# Tuning a minibinder against a DUF4145 domain protein

The target is a DUF4145 domain-containing protein from Burkholderiaceae.

Target sequence: MPEDVAKDYNEAREVSSVSARAACALLRVAVERLCGHLGAKGSDVNAQIGDLVKNGLPPLIQQALDSVRVVGNNAVHPGKMDPADVETVAESLFALVNLIVEDRITRPKMVAAVFAALPDRALQGIEKRDGPRGESA

Starting binder: NLSLKTKLQLGNIILKLAIAQARLPGFNFDDDDEDEPEPIKEHKKLFKNIIKMFAKDGSPASKKFVKKFKRAIRAAQ

A model of the two together, with the target as the first chain:
């Protein structure tokens, strides 16, 4: 999980038992930062989501992010949503951040690390940090 | 493409969000009211899109999810 995303996520965890609304606000910021780490362009989350879809974001992830944008706005504004429902939204935001990080950041990083480690370490460690050129398509 | 596990996890997240939205005063999934706040109208559109996506997939798991989604939303209202 990117450091700035993790900071907001962990702060949301700490405050969630006291204020689910505050947790939602922090998690909305975390989602916006996460979109930036995925390479999203845009001045707001809606524009960022649209840009990510153009660059291959799976449509179901796009729908989840759009749902967060709409429902999360209601969750953070005073008087818009019952406290119990705000708690449910906060749980959903935690789950979404974890899932997007796993699917779009952690798994790709782990795959890349395996490729970088296996070719170089199996042969001579760090001899060729770029690996043999021309062997891959 | 997303694994079945990831699709179900996303589906559950979206479902929880949908339940929270459906419990808001004045929310009616089956009725479009021009006087509804724009976020509510937009959210109904998103839920309909999600149903269409899972229905279009057509797999047994996707069909089950559509039924679960609709049932949960209507029960929450």
């Amino acid at each position: 999980m990117p450091e700035d995303v993790a900071k907001d996520y962990n702060e949301a965890r700490e405050v969630s038992s006291v204020s689910a609304r505050a947790a939602c606000a922090l998690l909305r910021v975390a989602v916006e930062r996460l979109c930036g780490h995925l390479g999203a362009k845009g001045s707001d989350v809606n524009a960022q989501i649209g840009d990510l879809v153009k660059n291959g974001l799976p449509p179901l992830i796009q729908q989840a992010l759009d749902s967060v944008r709409v429902v999360g706005n209601n969750a953070v504004h005073p008087g818009k949503m019952d406290p119990a429902d705000v708690e449910t939204v906060a749980e959903s935001l935690f789950a979404l951040v974890n899932l997007i990080v796993e699917d779009r950041i952690t798994r790709p990083k782990m795959v890349a690390a395996v490729f970088a480690a296996l070719p170089d370490r199996a042969l001579q460690g760090i001899e060729k940090r770029d690996g043999p050129r021309g062997e891959s398509a | 493409n997303l694994s079945l596990k990831t699709k179900l996890q996303l589906g559950n997240i979206i479902l929880k969000l949908a339940i929270a939205q459906a419990r808001l005063p004045g929310f009616n999934f089956d009725d479009d009211d021009e006087d509804e706040p724009e976020p509510i109208k937009e959210h109904k559109k998103l839920f309909k899109n999600i149903i269409k996506m899972f229905a279009k997939d057509g797999s047994p798991a996707s069909k089950k999810f559509v039924k679960k989604f609709k049932r949960a939303i209507r029960a929450a209202q």

All structures and binding effects described here are computed predictions, not measurements.

## The middle of helix 1

The first step, I14→F in the binder's helix 1, gives a large predicted gain. Both side chains pack on the target's Q63 and A64, but the surroundings shift. Binder L17 trades the target's S67 and V71 for L93, binder A20 moves from M81 to D85, and binder P39 reaches N74. The larger ring may seat the helix differently, though the contacts do not single out a cause. F14 joins the running best.

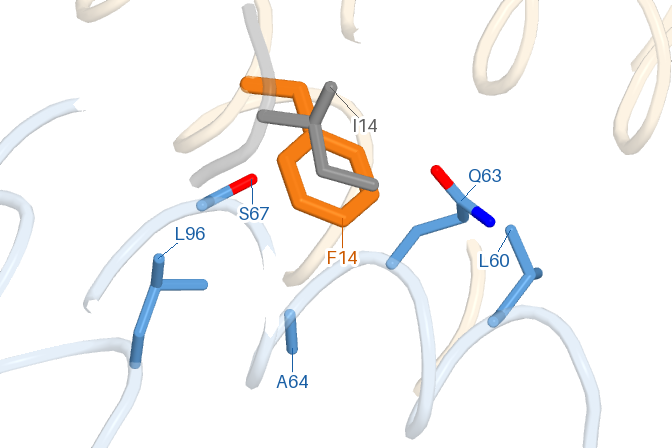
I14→F near target Q63, A64 and L96, with the old side chain gray, the new one orange and target residues blue. In every panel, a dashed line is a polar contact in that particular model; only those that persist from model to model count as bonds in the text.

Two turns along the same helix, Q21→F comes out ahead in the prediction. The glutamine only grazes the target's V71, M81 and V89, whereas phenylalanine packs on V71 and M81. A nonpolar ring probably suits this greasy patch better than an amide, which is costly to strip of water. Elsewhere, binder F14 reaches the target's L96, and binder E42 gains a salt bridge to R69 and contact with V70. F21 is carried forward.

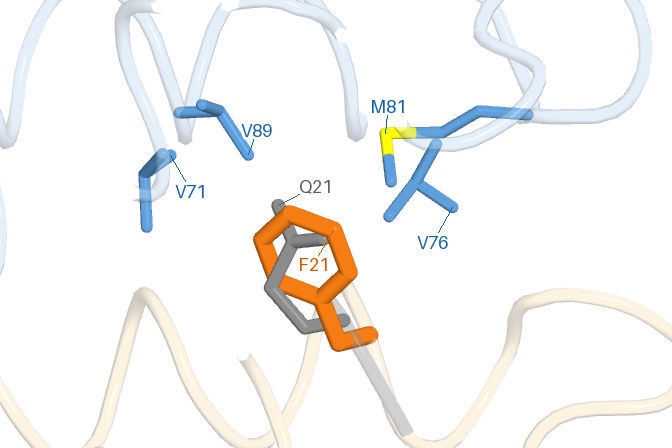
Q21→F among target V71, V76, M81 and V89.

## Helix 2

H43→I, in the binder's second helix, is about level by the score. Histidine rests on the target's V70, V71 and V76, while isoleucine only brushes V70 and V71. Binder E42 also loses its hold on R69 and V70, so that salt bridge seems dispensable. A more hydrophobic residue brings no evident benefit here, and H43 stays.

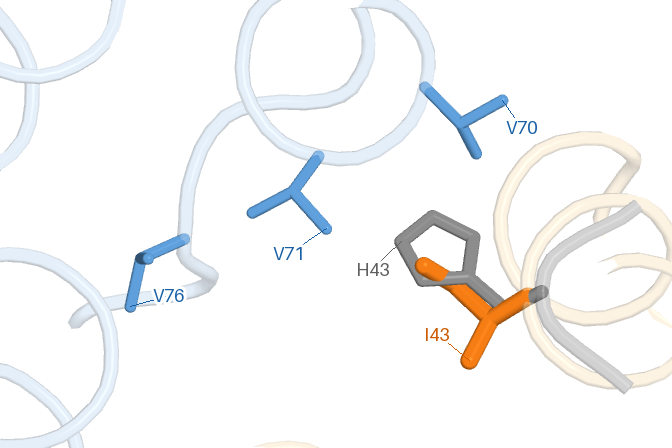
H43→I beside target V70, V71 and V76.

Farther along helix 2, F54→P brings a predicted loss. Phenylalanine covers the target's L60, but proline makes no lasting contact with the target. Proline also lacks the backbone NH used in helical hydrogen bonding, so lost packing and a disturbed helix could both contribute. New contacts from binder L2 to target D103 and binder L46 to target Q63 do not compensate. The running best keeps F54.

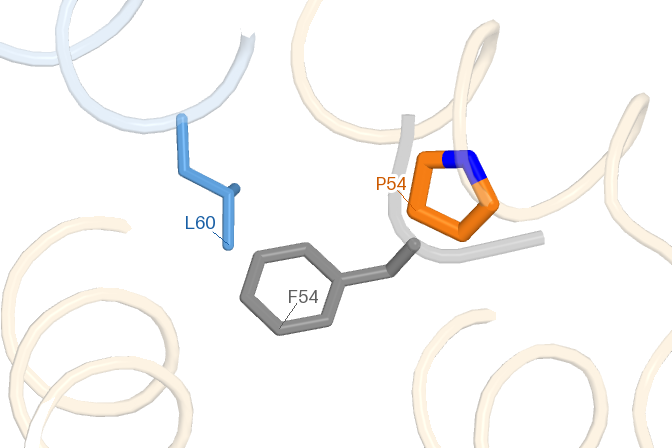
F54→P next to target L60.

## The helix 1 face opposite target S92

With I13→F, the binder comes out far behind in the prediction. Isoleucine lies against S92, A95, L96 and L99 along one target helix. Phenylalanine keeps A95, L96 and L99 but leaves S92. That change alone seems too modest to explain the loss, and the rigid ring may simply be too bulky for closely packed helices. The same substitution that helps at neighboring position 14 hurts here, so I13 remains.

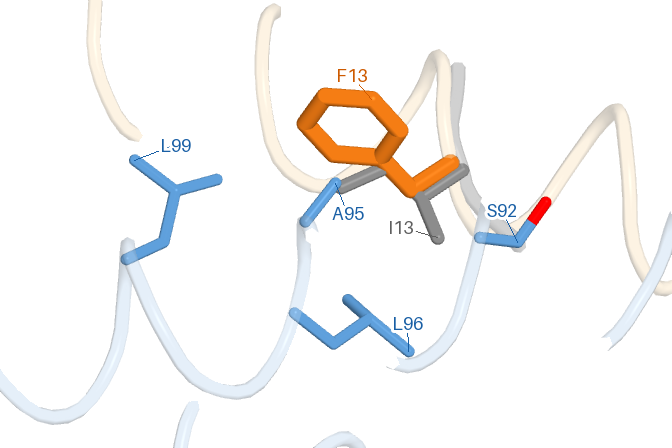
I13→F against target S92, A95, L96 and L99.

## Hydrophobic positions on both helices

The mutation I40→M, in helix 2, leaves the prediction essentially unchanged. Either side chain merely skims the target's V76, so methionine's extra reach finds nothing more to cover. Binder E42 slips off the target's V70 without apparent cost. I40 is retained.

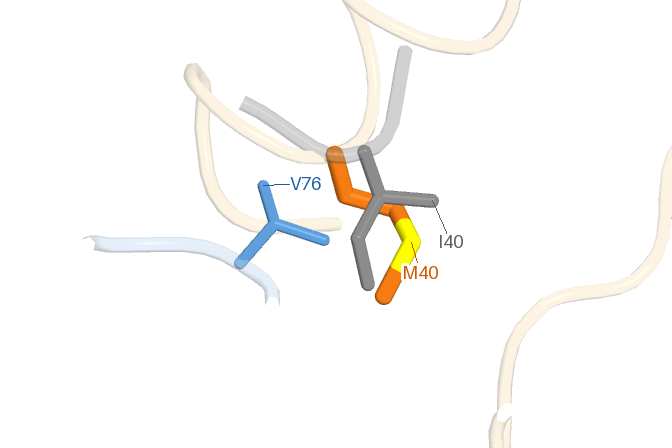
I40→M near target V76.

Back in helix 1, F14→M roughly ties with the running best by the score. Methionine keeps the target's Q63 and L96 and exchanges A64 for L60. Binder A20 touches the target's M81 again, while binder N49 and the L46 backbone form hydrogen bonds to Q63. Position 14 apparently needs no aromatic ring. Both phenylalanine and methionine reach farther than the original isoleucine and lack its branch near the backbone, which may be what matters. F14 stays.

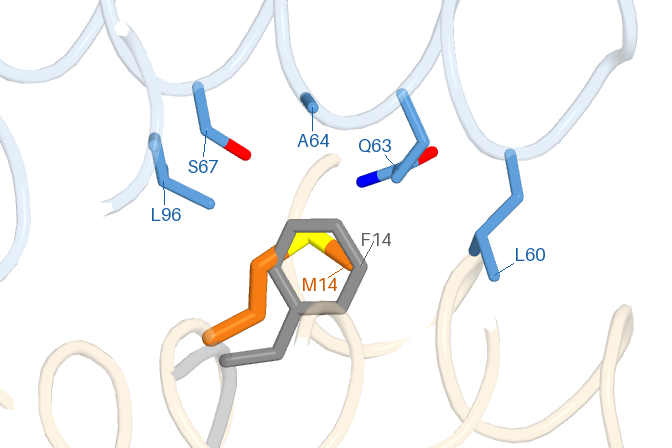
F14→M among target L60, Q63, A64 and L96.

F54→L in helix 2 produces neither a predicted gain nor a loss. Leucine packs on the target's L60 just as phenylalanine does. Read alongside the proline result, this suggests that a helix-compatible hydrophobic residue is enough. F54 is kept.

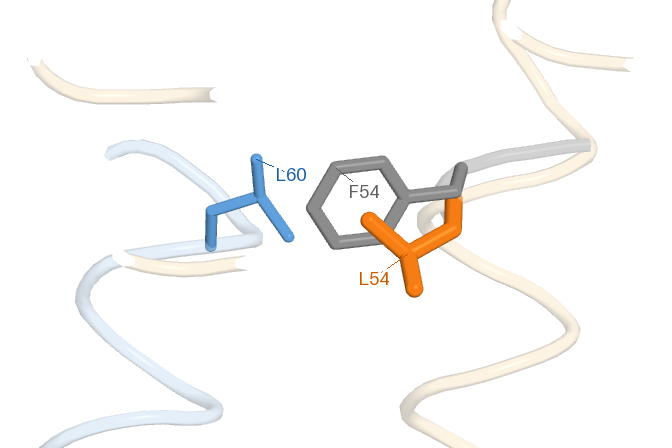
F54→L next to target L60.

## The rim of the interface

In the loop after helix 1, L24→E comes out about even in the prediction. Glutamate lies on the target's K80 and M81, as leucine does, and binder E42 loses contact with V70. No salt bridge to K80 appears, a reminder that nearby opposite charges need not pair. The site is probably exposed enough to keep a charge hydrated. L24 remains.

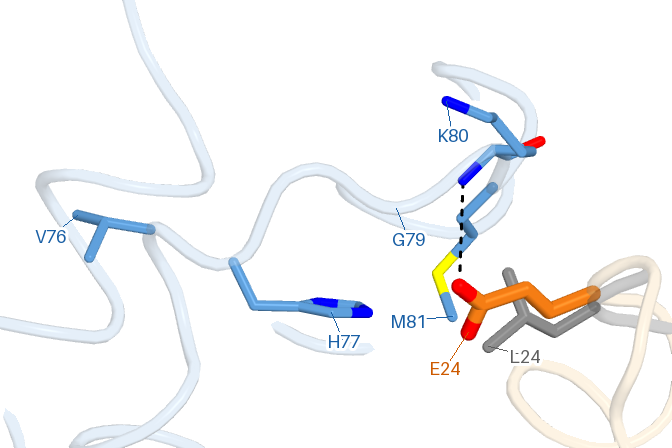
L24→E beside target K80 and M81.

N49→L, on helix 2, makes no real difference to the score. Asparagine hardly meets the target's Q63, whereas leucine packs against it. Covering part of a polar side chain probably buries too little nonpolar surface to matter, and N49 is kept.

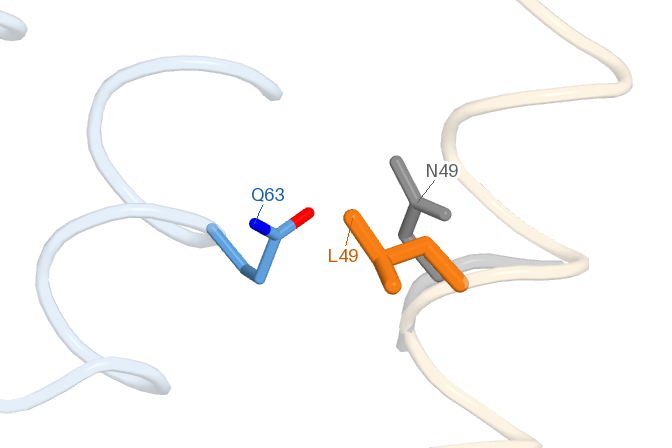
N49→L beside target Q63.

At the loop again, L24→I holds level in the prediction. Isoleucine keeps the target's M81 but swaps K80 for H77. Binder A20 picks up M81 and binder F27 picks up V76. This loop seems able to settle in several comparable ways, and the running best retains leucine.

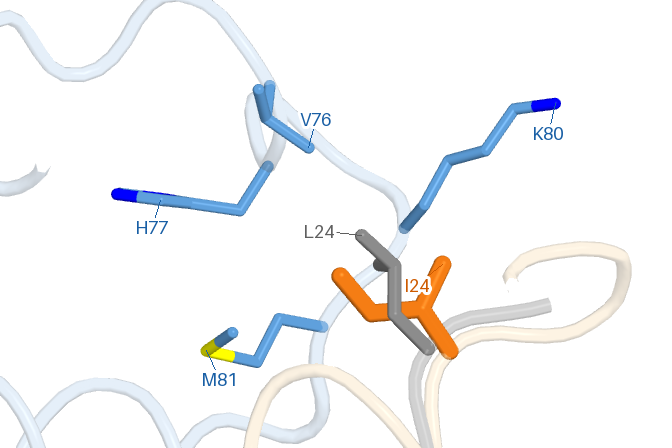
L24→I near target H77, K80 and M81.

Near the end of helix 1, F21→Y is on a par with the running best by the score. Tyrosine preserves the packing on the target's V71 and M81 and adds V76. Its hydroxyl makes no hydrogen bond to the target, so the shared ring likely does the work. F21 stays.

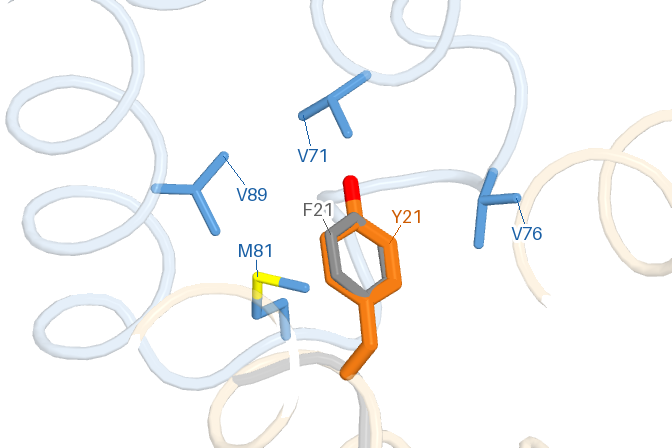
F21→Y among target V71, V76, M81 and V89.

## Helix 2 opposite target P59 and Q63

The binder mutation M53→A is superior by the score. Methionine packs on the target's P59 and Q63, while alanine only lightly touches P59, L60 and Q63. The direct contacts therefore do not explain the gain. One possibility is that the long side chain crowds this spot or is costly to hold still, and a small one lets the helix sit more comfortably. A53 enters the running best.

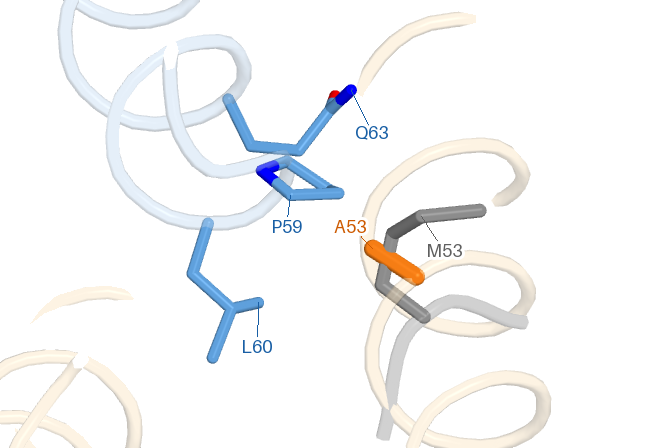
M53→A facing target P59, L60 and Q63.

From there, A53→S yields no appreciable predicted change. Serine replaces alanine's light contacts with a hydrogen bond to the target's Q63. Such a bond may only replace one with water. The tie fits the idea that small size matters more than polarity here, and A53 is kept.

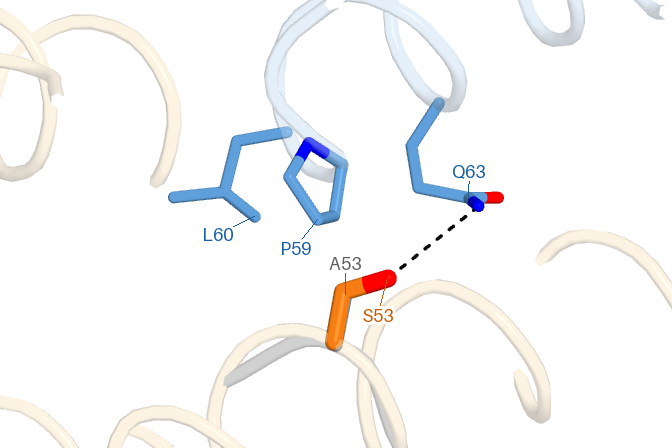
A53→S facing target P59, L60 and Q63.

## Near the binder's loops

At the start of helix 2, P39→N comes out level in the prediction. Proline sits on the target's V76, whereas asparagine packs on N74 and hydrogen-bonds to H77. Meanwhile binder H43 loses the target's V71. These exchanges may cancel, or may each be worth little. P39 stays.

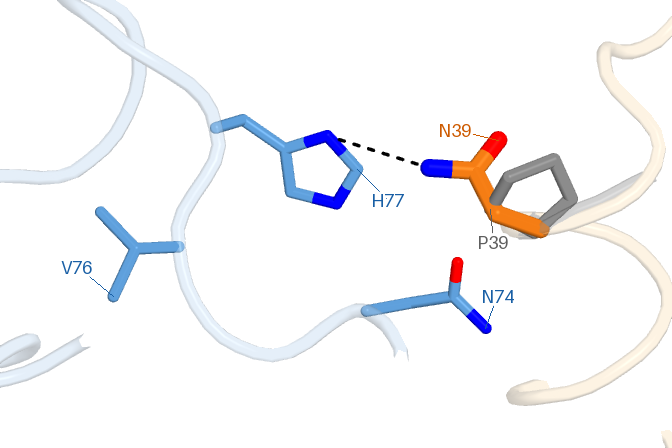
P39→N near target N74, V76 and H77.

L24→M, in the loop following helix 1, is neither superior nor inferior by the score. Methionine keeps the target's M81 and contacts V76 in place of K80. Leucine, glutamate, isoleucine and methionine all touch M81 and fare alike, which marks position 24 as permissive. L24 is retained.

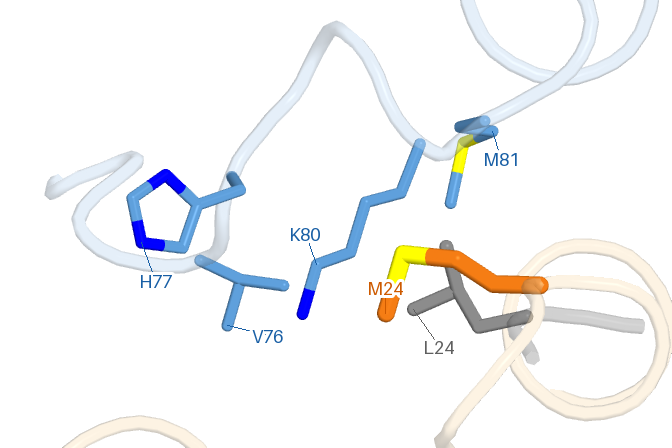
L24→M near target V76, K80 and M81.

In the binder's N-terminal loop, L2→I leaves the prediction about where it was. Both isomers pack on the target's P58, L60 and I61, so this nonpolar patch seems indifferent to where the side chain branches. L2 remains.

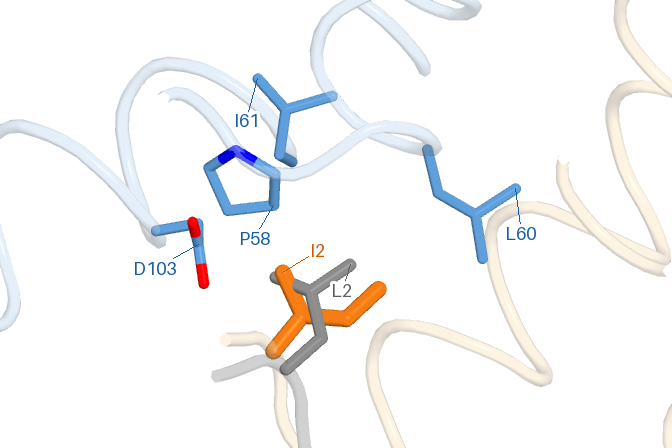
L2→I against target P58, L60 and I61.

## What this target wants from a binder

The best design overall carries I14→F, Q21→F and M53→A. It comes out far ahead of the starting binder in the prediction, with a confidently modelled interface.

Final binder: NLSLKTKLQLGNIFLKLAIAFARLPGFNFDDDDEDEPEPIKEHKKLFKNIIKAFAKDGSPASKKFVKKFKRAIRAAQ

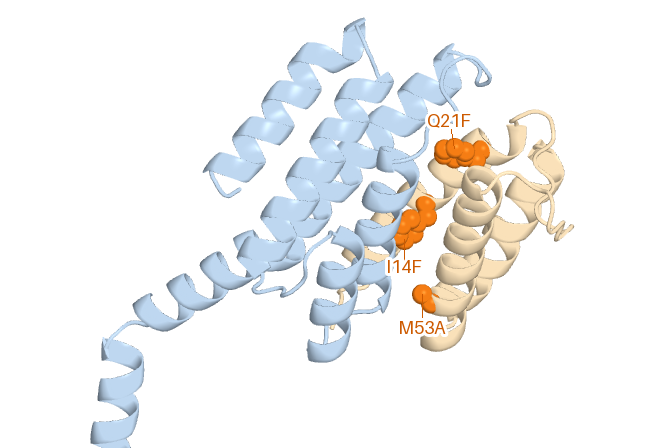
The final complex, with the target pale blue, the binder pale orange and the side chains that differ from the start as orange spheres.

The predictions favor a hydrophobic face on helix 1. Binder L10, I13, F14 and L17 cover the target surface formed by L60, A64, V89, S92, A95, L96 and L99. Position 14 favors a long nonpolar side chain, phenylalanine or methionine, while position 13 prefers compact isoleucine to phenylalanine. Position 21 favors an aromatic ring against the target's V71 and M81. Binder R23 forms a modelled salt bridge to target D85, though no step tests its value.

Around the target's L60, the predictions accept leucine or isoleucine at binder position 2 and phenylalanine or leucine at 54. Position 53 does best with a small residue, alanine or serine. Binder H43, L46 and I50 complete the helix 2 face along the target's Q63 to N74.

The predictions argue against a bulky ring at 13, proline at 54 and methionine at 53. They are indifferent to the mutations tried at 24, 39, 40, 43 and 49, where even added contacts or a new hydrogen bond bring no clear gain.